Scientist: The target is a DUF3168 domain-containing protein from Candidatus Bathyarchaeota, and the binder is a nanobody.

Target sequence: MYKEIVEKILNLLQADATLSQTVKKWYFGFPPNPTQFPYIAVKFRGSRVRVETSYKERYEMDFEILVVDASMKEDDAEKSVMSLVETIDNVLDGNPTLDGLVDDSHISEVASETTLTEKGGVMVGALIMFTCFKTQI

Starting nanobody: QVKLEESGGGLVQAGRSLRLSCAASEHNLLFRDMGWFRQAPGKERESVAVISSSGGSTSYADSVKGRFTISRDNAKKTLYLQMNSLKPEDTAVYYCAAGLVFAPDYPSWGQGTQVTVSS

Modelled complex:
């Protein structure tokens, strides 16, 4: 279930023309030493299970979508990451059931961070918490 | 950048307990791994305990396993270190640090709080 949802998120994002033309690398899970930018990574974070009856369980599942870019120009990486996050939001809002794989989904939180690289460039990352819901009978 | 401030240090007798706190300036610690580090006089800074951004994964130095507990409360923007059964060798300056989930280092550090354990 969780692996299939991560793969589905990646496939939906890769199918978007803007993302596929812009994003250099795509990862299942977070890369330890990425070398190409911008990149998008998707990771399962955790789930909460509510037993509603002895035969019915409700899953709330959290996934992390990480968007990272780097540039030697101060504003370029920030603008790039902001634009990529906005496109990801539009793609996922357009398909809340992930083609029927889940019952519903939404972005529950977005956070970003900027750091300076040792070479004087800028690296910007945004982390999107993406929550999916499914009732399993 | 995250600004970090440690508190709760002091002088304590061996066998007793202390609880360290680290307040963070930012609301969103969602993607930050955090840790406690310490530096005794004349020694290099060492990792004591680390906790993942979600709080679901922890790791401890062998010298503190079973005695120290790291925890975090993201709503309060606070990291904790519960230090039980303190020993004189635990005497050090304790630092709080925050890492970036997309970078391999700890770029943000607190100023440190002194813990002194007397026998």
């Amino acid at each position: 279930m969780y692996k299939e949802i991560v793969e589905k998120i990646l496939n939906l994002l890769q199918a978007d023309a803007t993302l596929s033309q812009t994003v250099k690398k795509w990862y299942f899970g977070f890369p330890p030493n990425p070398t190409q930018f911008p990149y998008i990574a998707v990771k399962f974070r955790g789930s909460r299970v509510r037993v509603e009856t002895s035969y019915k369980e409700r899953y709330e599942m959290d996934f992390e979508i990480l968007v990272v870019d780097a540039s030697m120009k101060e504003d370029d990486a920030e603008k790039s990451v902001m634009s990529l996050v906005e496109t990801i939001d539009n793609v996922l809002d357009g398909n809340p059931t992930l083609d029927g794989l889940v019952d519903d989904s939404h972005i529950s939180e977005v956070a970003s961070e900027t750091t300076l690289t040792e070479k004087g460039g800028v690296m910007v990352g945004a982390l999107i918490m993406f929550t999916c819901f499914k009732t399993q009978i | 950048q995250v600004k970090l401030e440690e508190s709760g240090g002091g002088l304590v007798q061996a066998g007793r307990s202390l609880r360290l706190s680290c307040a963070a300036s930012e609301h969103n610690l969602l993607f930050r791994d955090m840790g406690w580090f310490r530096q005794a006089p004349g020694k290099e800074r060492e990792s004591v305990a680390v906790i993942s951004s979600s709080g679901g994964s922890t790791s401890y130095a062998d010298s503190v396993k079973g005695r120290f507990t790291i925890s975090r409360d993201n709503a309060k923007k606070t990291l904790y270190l519960q230090m039980n059964s303190l020993k004189p060798e635990d005497t050090a300056v304790y630092y709080c640090a925050a890492g970036l989930v997309f970078a391999p280092d700890y770029p943000s550090w607190g100023q440190g709080t002194q813990v002194t354990v007397s026998s």

Where do they meet?

Colleague: Mainly on the target's strands. Numbering each chain sequentially, the binder's CDR1 loop meets target Glu109, Ala111, Glu113, Leu127 and Met129, while CDR3 covers a largely nonpolar patch including Leu66, Val68 and Met123. All structures and outcomes here are predictions, so real binding may differ.

Scientist: Our reference is the best design so far, initially this one. Does Leu30Phe with Val101Ile and Phe102Tyr reduce binding?

Colleague: Yes, predicted binding falls. In the reference, Leu30 touches target Met129, Val101 touches target Phe30, and Phe102 covers the nonpolar patch. The mutant cannot be placed reliably, so contacts don't reveal which swap hurts.

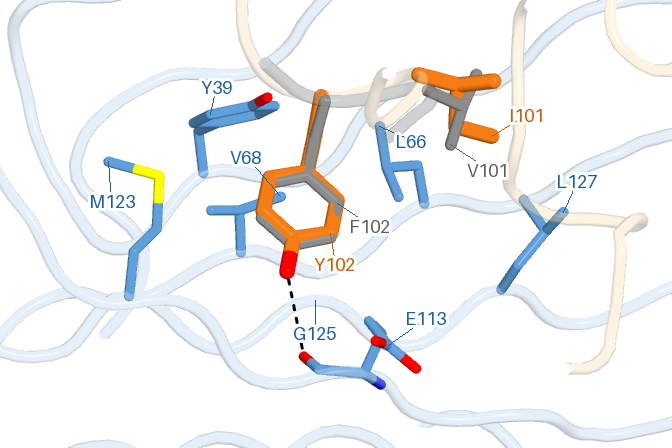
Phe102Tyr and Val101Ile near target Leu66, Val68 and Met123, with old side chains gray, new ones orange and target residues blue. Each close-up shows one of several predicted models, with close polar atoms joined by dashes; the text counts only contacts that most of the models share.

Scientist: Does Leu29Pro in CDR1 make the binder stick better?

Colleague: Yes, it improves predicted binding and becomes the reference. Leu29 has no consistent contact, whereas proline rests on target Ala111 and Leu127. The binder shifts: Phe31 leaves those residues, Leu30 reaches target Ala111, and Asn28 moves its hydrogen bond from target Glu109 to Glu113, with which binder Gln1 gains a backbone hydrogen bond. Proline's rigid ring may favor this loop arrangement.

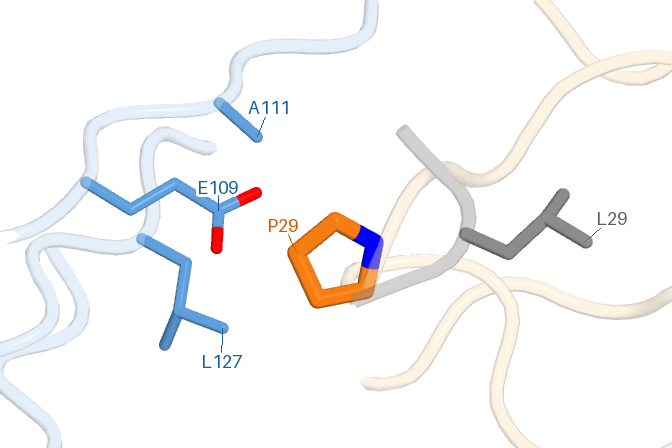
Leu29Pro beside target Glu109, Ala111 and Leu127.

Scientist: What is the expected affinity change for Asn28Val?

Colleague: A decrease. Valine touches target Glu113, but its side chain cannot keep asparagine's hydrogen bond. Binder Gln1 and Phe31 also lose Glu113, and Pro29 loses target Leu127. These losses probably outweigh the new packing in this setting.

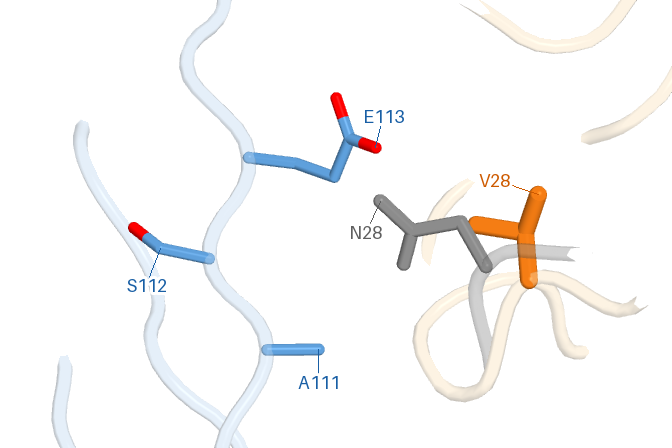
Asn28Val beside target Ala111, Ser112 and Glu113.

Scientist: Would Leu30Pro, Val101Asp and Ala103Thr make the binder better?

Colleague: Probably not; the prediction is far worse, with no dependable placement. Reference Leu30 lies across target Ala111 through Glu113 and Leu127, while Val101 meets target Phe30 and Leu66. Losing leucine's reach or burying a charge could each be costly.

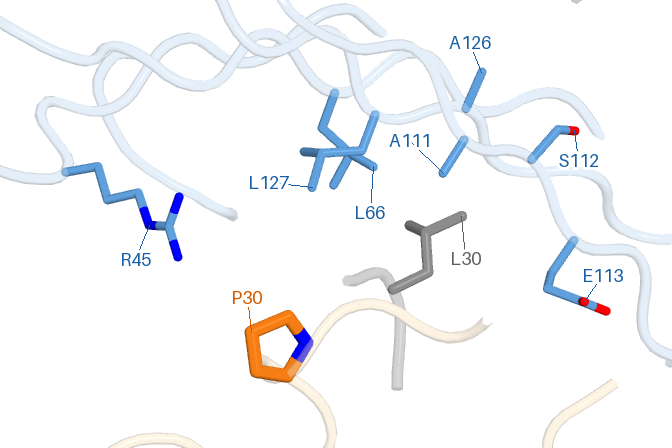
Leu30Pro overlaid on the reference pose, near target Ala111, Glu113 and Leu127.

Scientist: How would Ala103Thr alone change the interaction?

Colleague: It is predicted to change little, so the reference stays. Either side chain at this CDR3 position only grazes target Thr115, which suggests the previous mutant suffers from its other swaps.

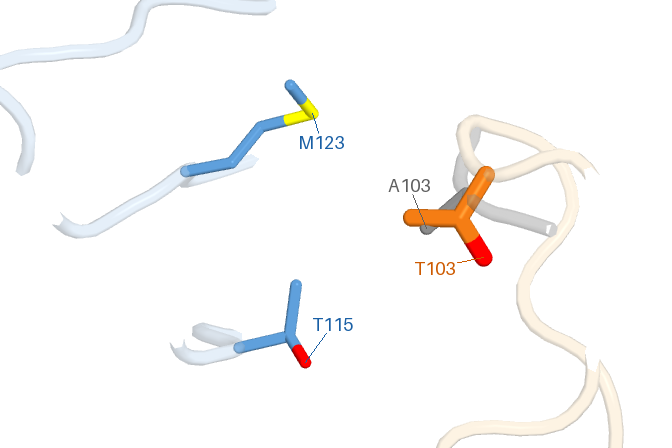
Ala103Thr near target Thr115 and Met123.

Scientist: Does Asp105Glu in CDR3 reduce binding?

Colleague: No, predicted binding holds, and the reference stays. Aspartate's hydrogen bond to target Thr115 disappears, and the longer glutamate approaches the target's likewise negative Glu118. Both look unfavorable, so the contacts don't explain the tolerance.

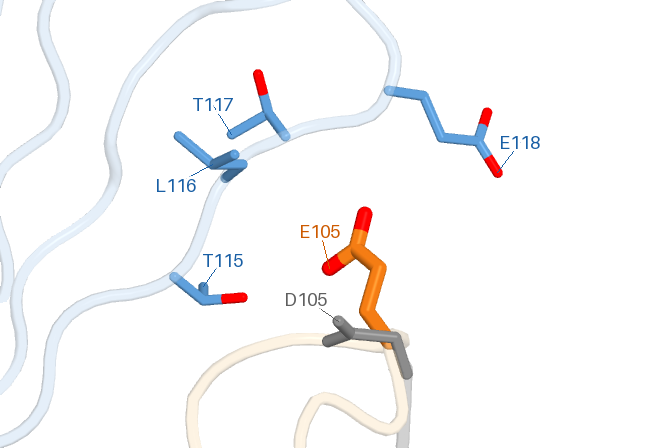
Asp105Glu beside target Thr115 through Glu118.

Scientist: Do Glu26Arg, Asn28Val and Ser54Arg together make it stick better?

Colleague: Yes, modelled binding improves, and all three enter the reference. Both arginines replace residues lacking stable contacts. Arg26 in CDR1 forms a salt bridge with target Glu113, and Arg54 in CDR2 forms one with target Glu64, though near positive Lys43 and Arg45. Binder Leu30 gains target Gly125, while Asp105 nears target Glu118. Val28 brings the same losses as before, so the arginines plausibly compensate.

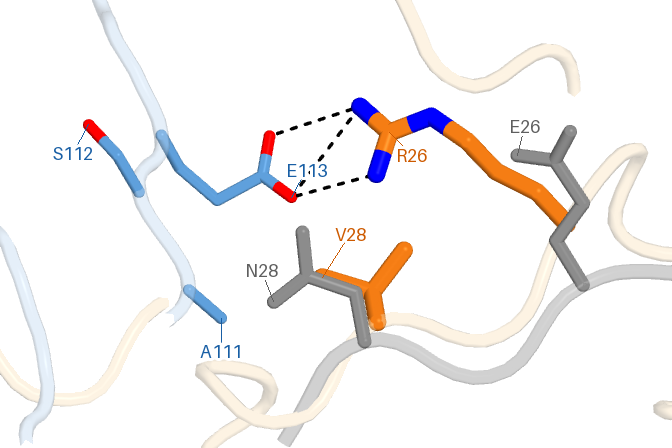
Asn28Val and Glu26Arg beside target Ala111, Ser112 and Glu113.

Scientist: What affinity change is expected for Arg26Leu, Pro29Leu and Leu30Met?

Colleague: A decrease. Leu26 touches target Glu113 but cannot form the salt bridge, and Met30 keeps target Ala111 and Glu113 while losing Ser112, Gly125 and Leu127. Leu29 adds target Glu109 and Leu127, and binder His27 gains a hydrogen bond to Glu109, but apparently these don't make up the difference.

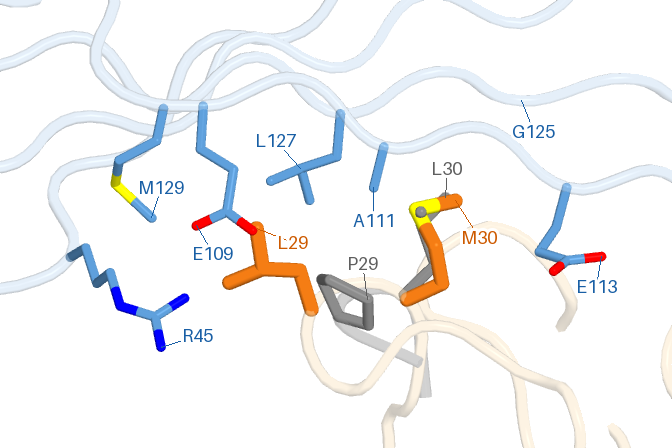
Leu30Met and Pro29Leu near target Glu109, Ala111, Glu113 and Leu127.

Scientist: Would Val28His, Leu30Thr and Leu100Ser be an improvement?

Colleague: Probably not; it looks far worse in the prediction, and its position is uncertain. In the reference, all three residues lean on target Glu113. Replacing both leucines with smaller polar residues probably strips away packing, though no swap is isolated.

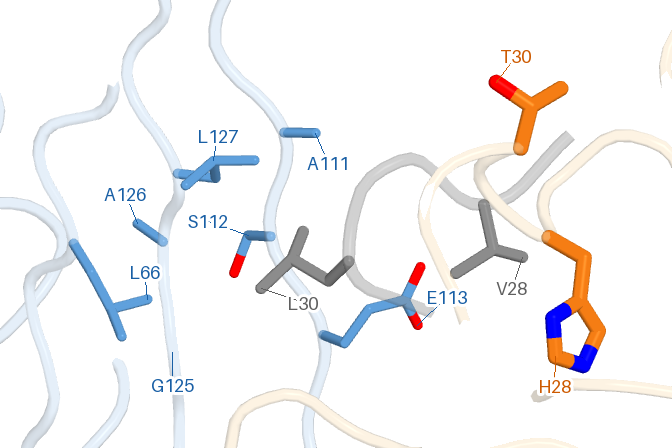
Leu30Thr and Val28His overlaid on the reference pose, near target Ala111, Glu113 and Leu127.

Scientist: How would Leu30Asp, Asp105Ser and Pro107Leu change the interaction?

Colleague: They are expected to weaken it greatly, leaving no trustworthy pose. Ser105 removes a charge near target Glu118, and Leu107 replaces a CDR3 proline resting on target Thr115. Asp30 is my suspect, since it would put a negative charge beside target Glu113 and nonpolar Leu127.

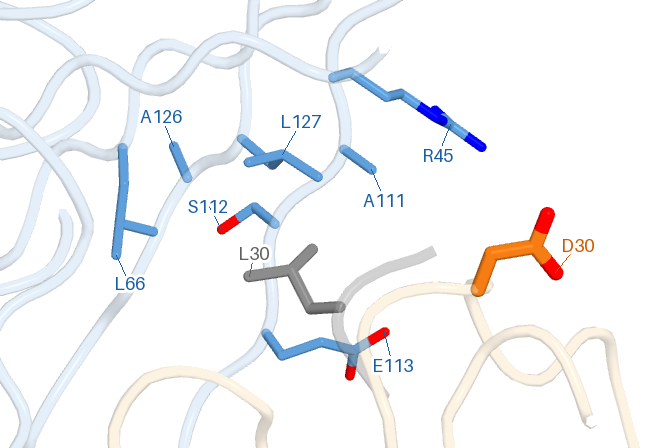
Leu30Asp overlaid on the reference pose, near target Ala111, Glu113 and Leu127.

Scientist: Do Val28Asn, Val101Phe and Phe102Met reduce binding?

Colleague: Yes, predicted binding drops sharply, and the new contacts are uncertain. Phenylalanine may be too bulky for Val101's place against target Phe30 and Leu66, while methionine lacks the flat ring that Phe102 lays on target Val68 and Met123 through Gly125.

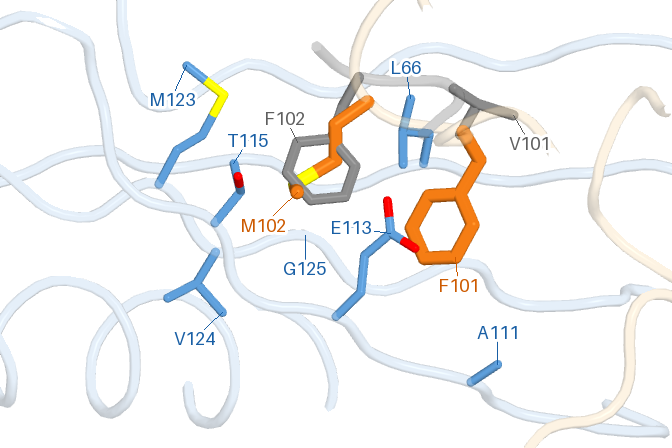
Phe102Met and Val101Phe near target Leu66, Met123 and Gly125.

Scientist: Do Val28Lys, Leu30Asn and Pro107Ser help it stick?

Colleague: No, computed binding is far worse, without a reliable pose. Lysine might seem suited to target Glu113, which Val28 touches, but polar Asn30 would likely sacrifice leucine's broad packing. Ser107 also replaces the proline against target Thr115, so the blame is unresolved.

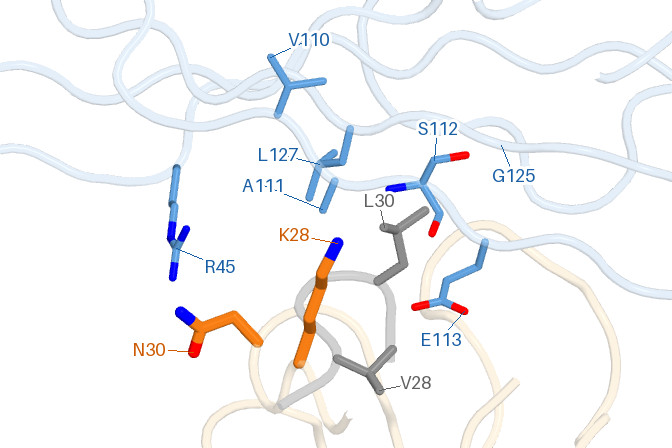
Leu30Asn and Val28Lys overlaid on the reference pose, near target Ala111, Glu113 and Leu127.

Scientist: What is the expected affinity change for Val101Ile, Asp105Gly and Pro107Ser?

Colleague: An increase, making this the reference. Isoleucine, one carbon larger, keeps target Phe30 and Leu66 and reaches Leu127. Gly105 makes no lasting contact but removes the charge near target Glu118, and Ser107 only brushes target Thr115. Binder Leu30 also gains target Ala126. Fuller packing and less repulsion may both contribute.

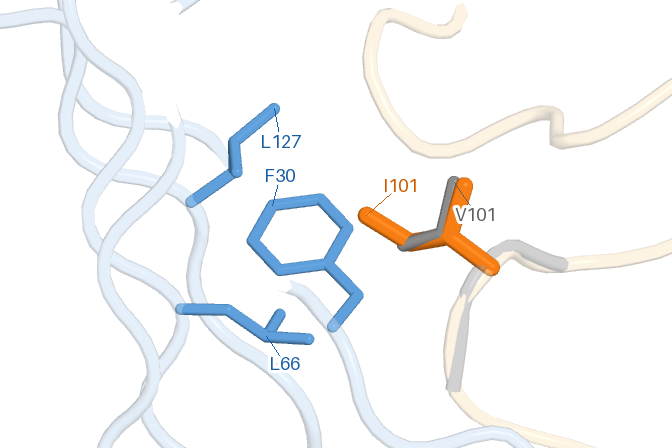
Val101Ile beside target Phe30, Leu66 and Leu127.

Scientist: Would Ser52Ala in CDR2 make the binder better?

Colleague: Probably not; the prediction is about the same, so serine stays. Neither residue consistently touches the target.

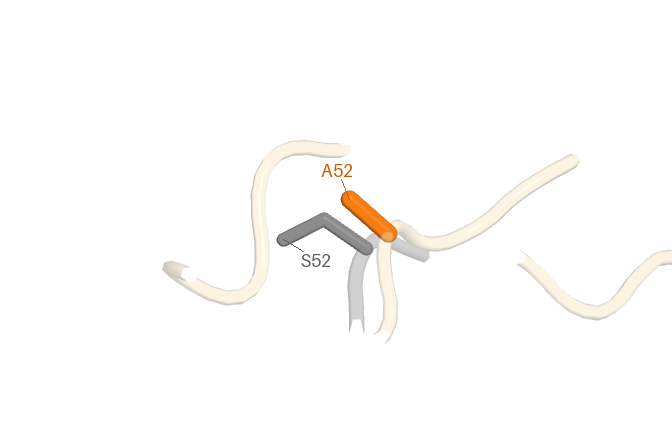
Ser52Ala, with no target residue close enough to draw.

Scientist: How would Leu30Phe, Arg54His and Ala103Ser change the interaction?

Colleague: They are predicted to weaken it greatly. The binder's new Phe30 misses target Gly125 and Ala126, His54 loses the salt bridge to target Glu64, and Val28 leaves target Glu113. Ser103, like alanine, only skims target Thr115. Poorer fit and the lost bridge could both matter.

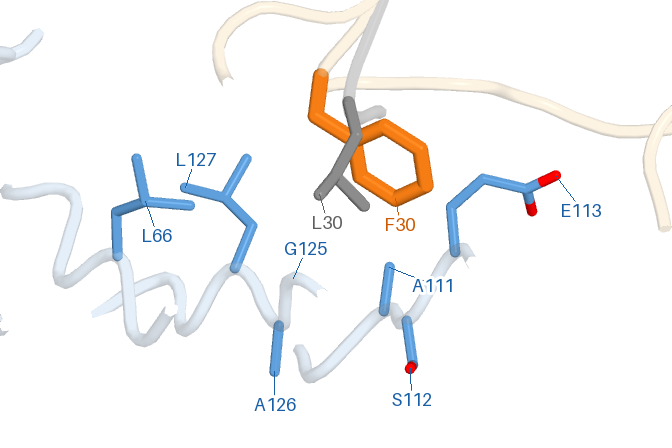
Leu30Phe near target Ala111, Glu113, Gly125, Ala126 and Leu127.

Scientist: Which design comes out best overall?

Colleague: The one carrying Glu26Arg, Asn28Val, Leu29Pro, Ser54Arg, Val101Ile, Asp105Gly and Pro107Ser. It is predicted to be far better than the start, with a confidently modelled interface.

Final sequence: QVKLEESGGGLVQAGRSLRLSCAASRHVPLFRDMGWFRQAPGKERESVAVISSRGGSTSYADSVKGRFTISRDNAKKTLYLQMNSLKPEDTAVYYCAAGLIFAPGYSSWGQGTQVTVSS

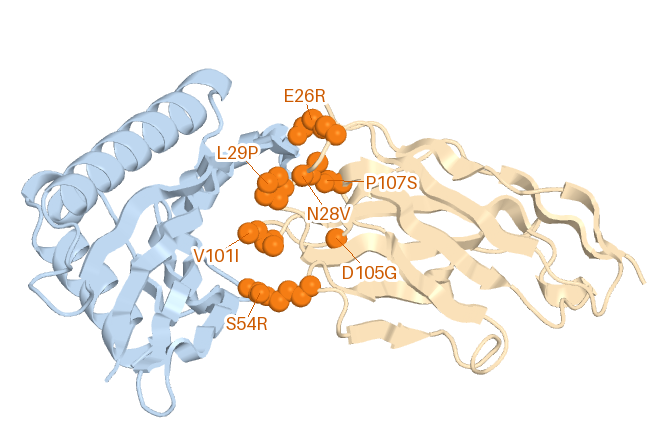
The final complex, with the target pale blue, the binder pale orange and side chains that differ from the start as orange spheres.

Scientist: What does this target want from a binder?

Colleague: The predictions favor fitted nonpolar side chains on its strands: Pro29 against target Ala111 and Met129, Leu30 spanning the Ala111 and Leu127 strands, Ile101 against target Phe30, Leu66 and Leu127, and aromatic Phe102 over target Val68 and Met123. Binder Val28 and Leu100 pack against target Glu113, while arginines at 26 and 54 pair with target Glu113 and Glu64. Only Pro29 shows its benefit alone; the other gains come in groups.

They argue against replacing Leu30, since every mutant doing so fares worse, although always alongside other swaps. With the same caveat, avoid a charge or a large ring at 101, replacing Phe102, or giving up either salt bridge.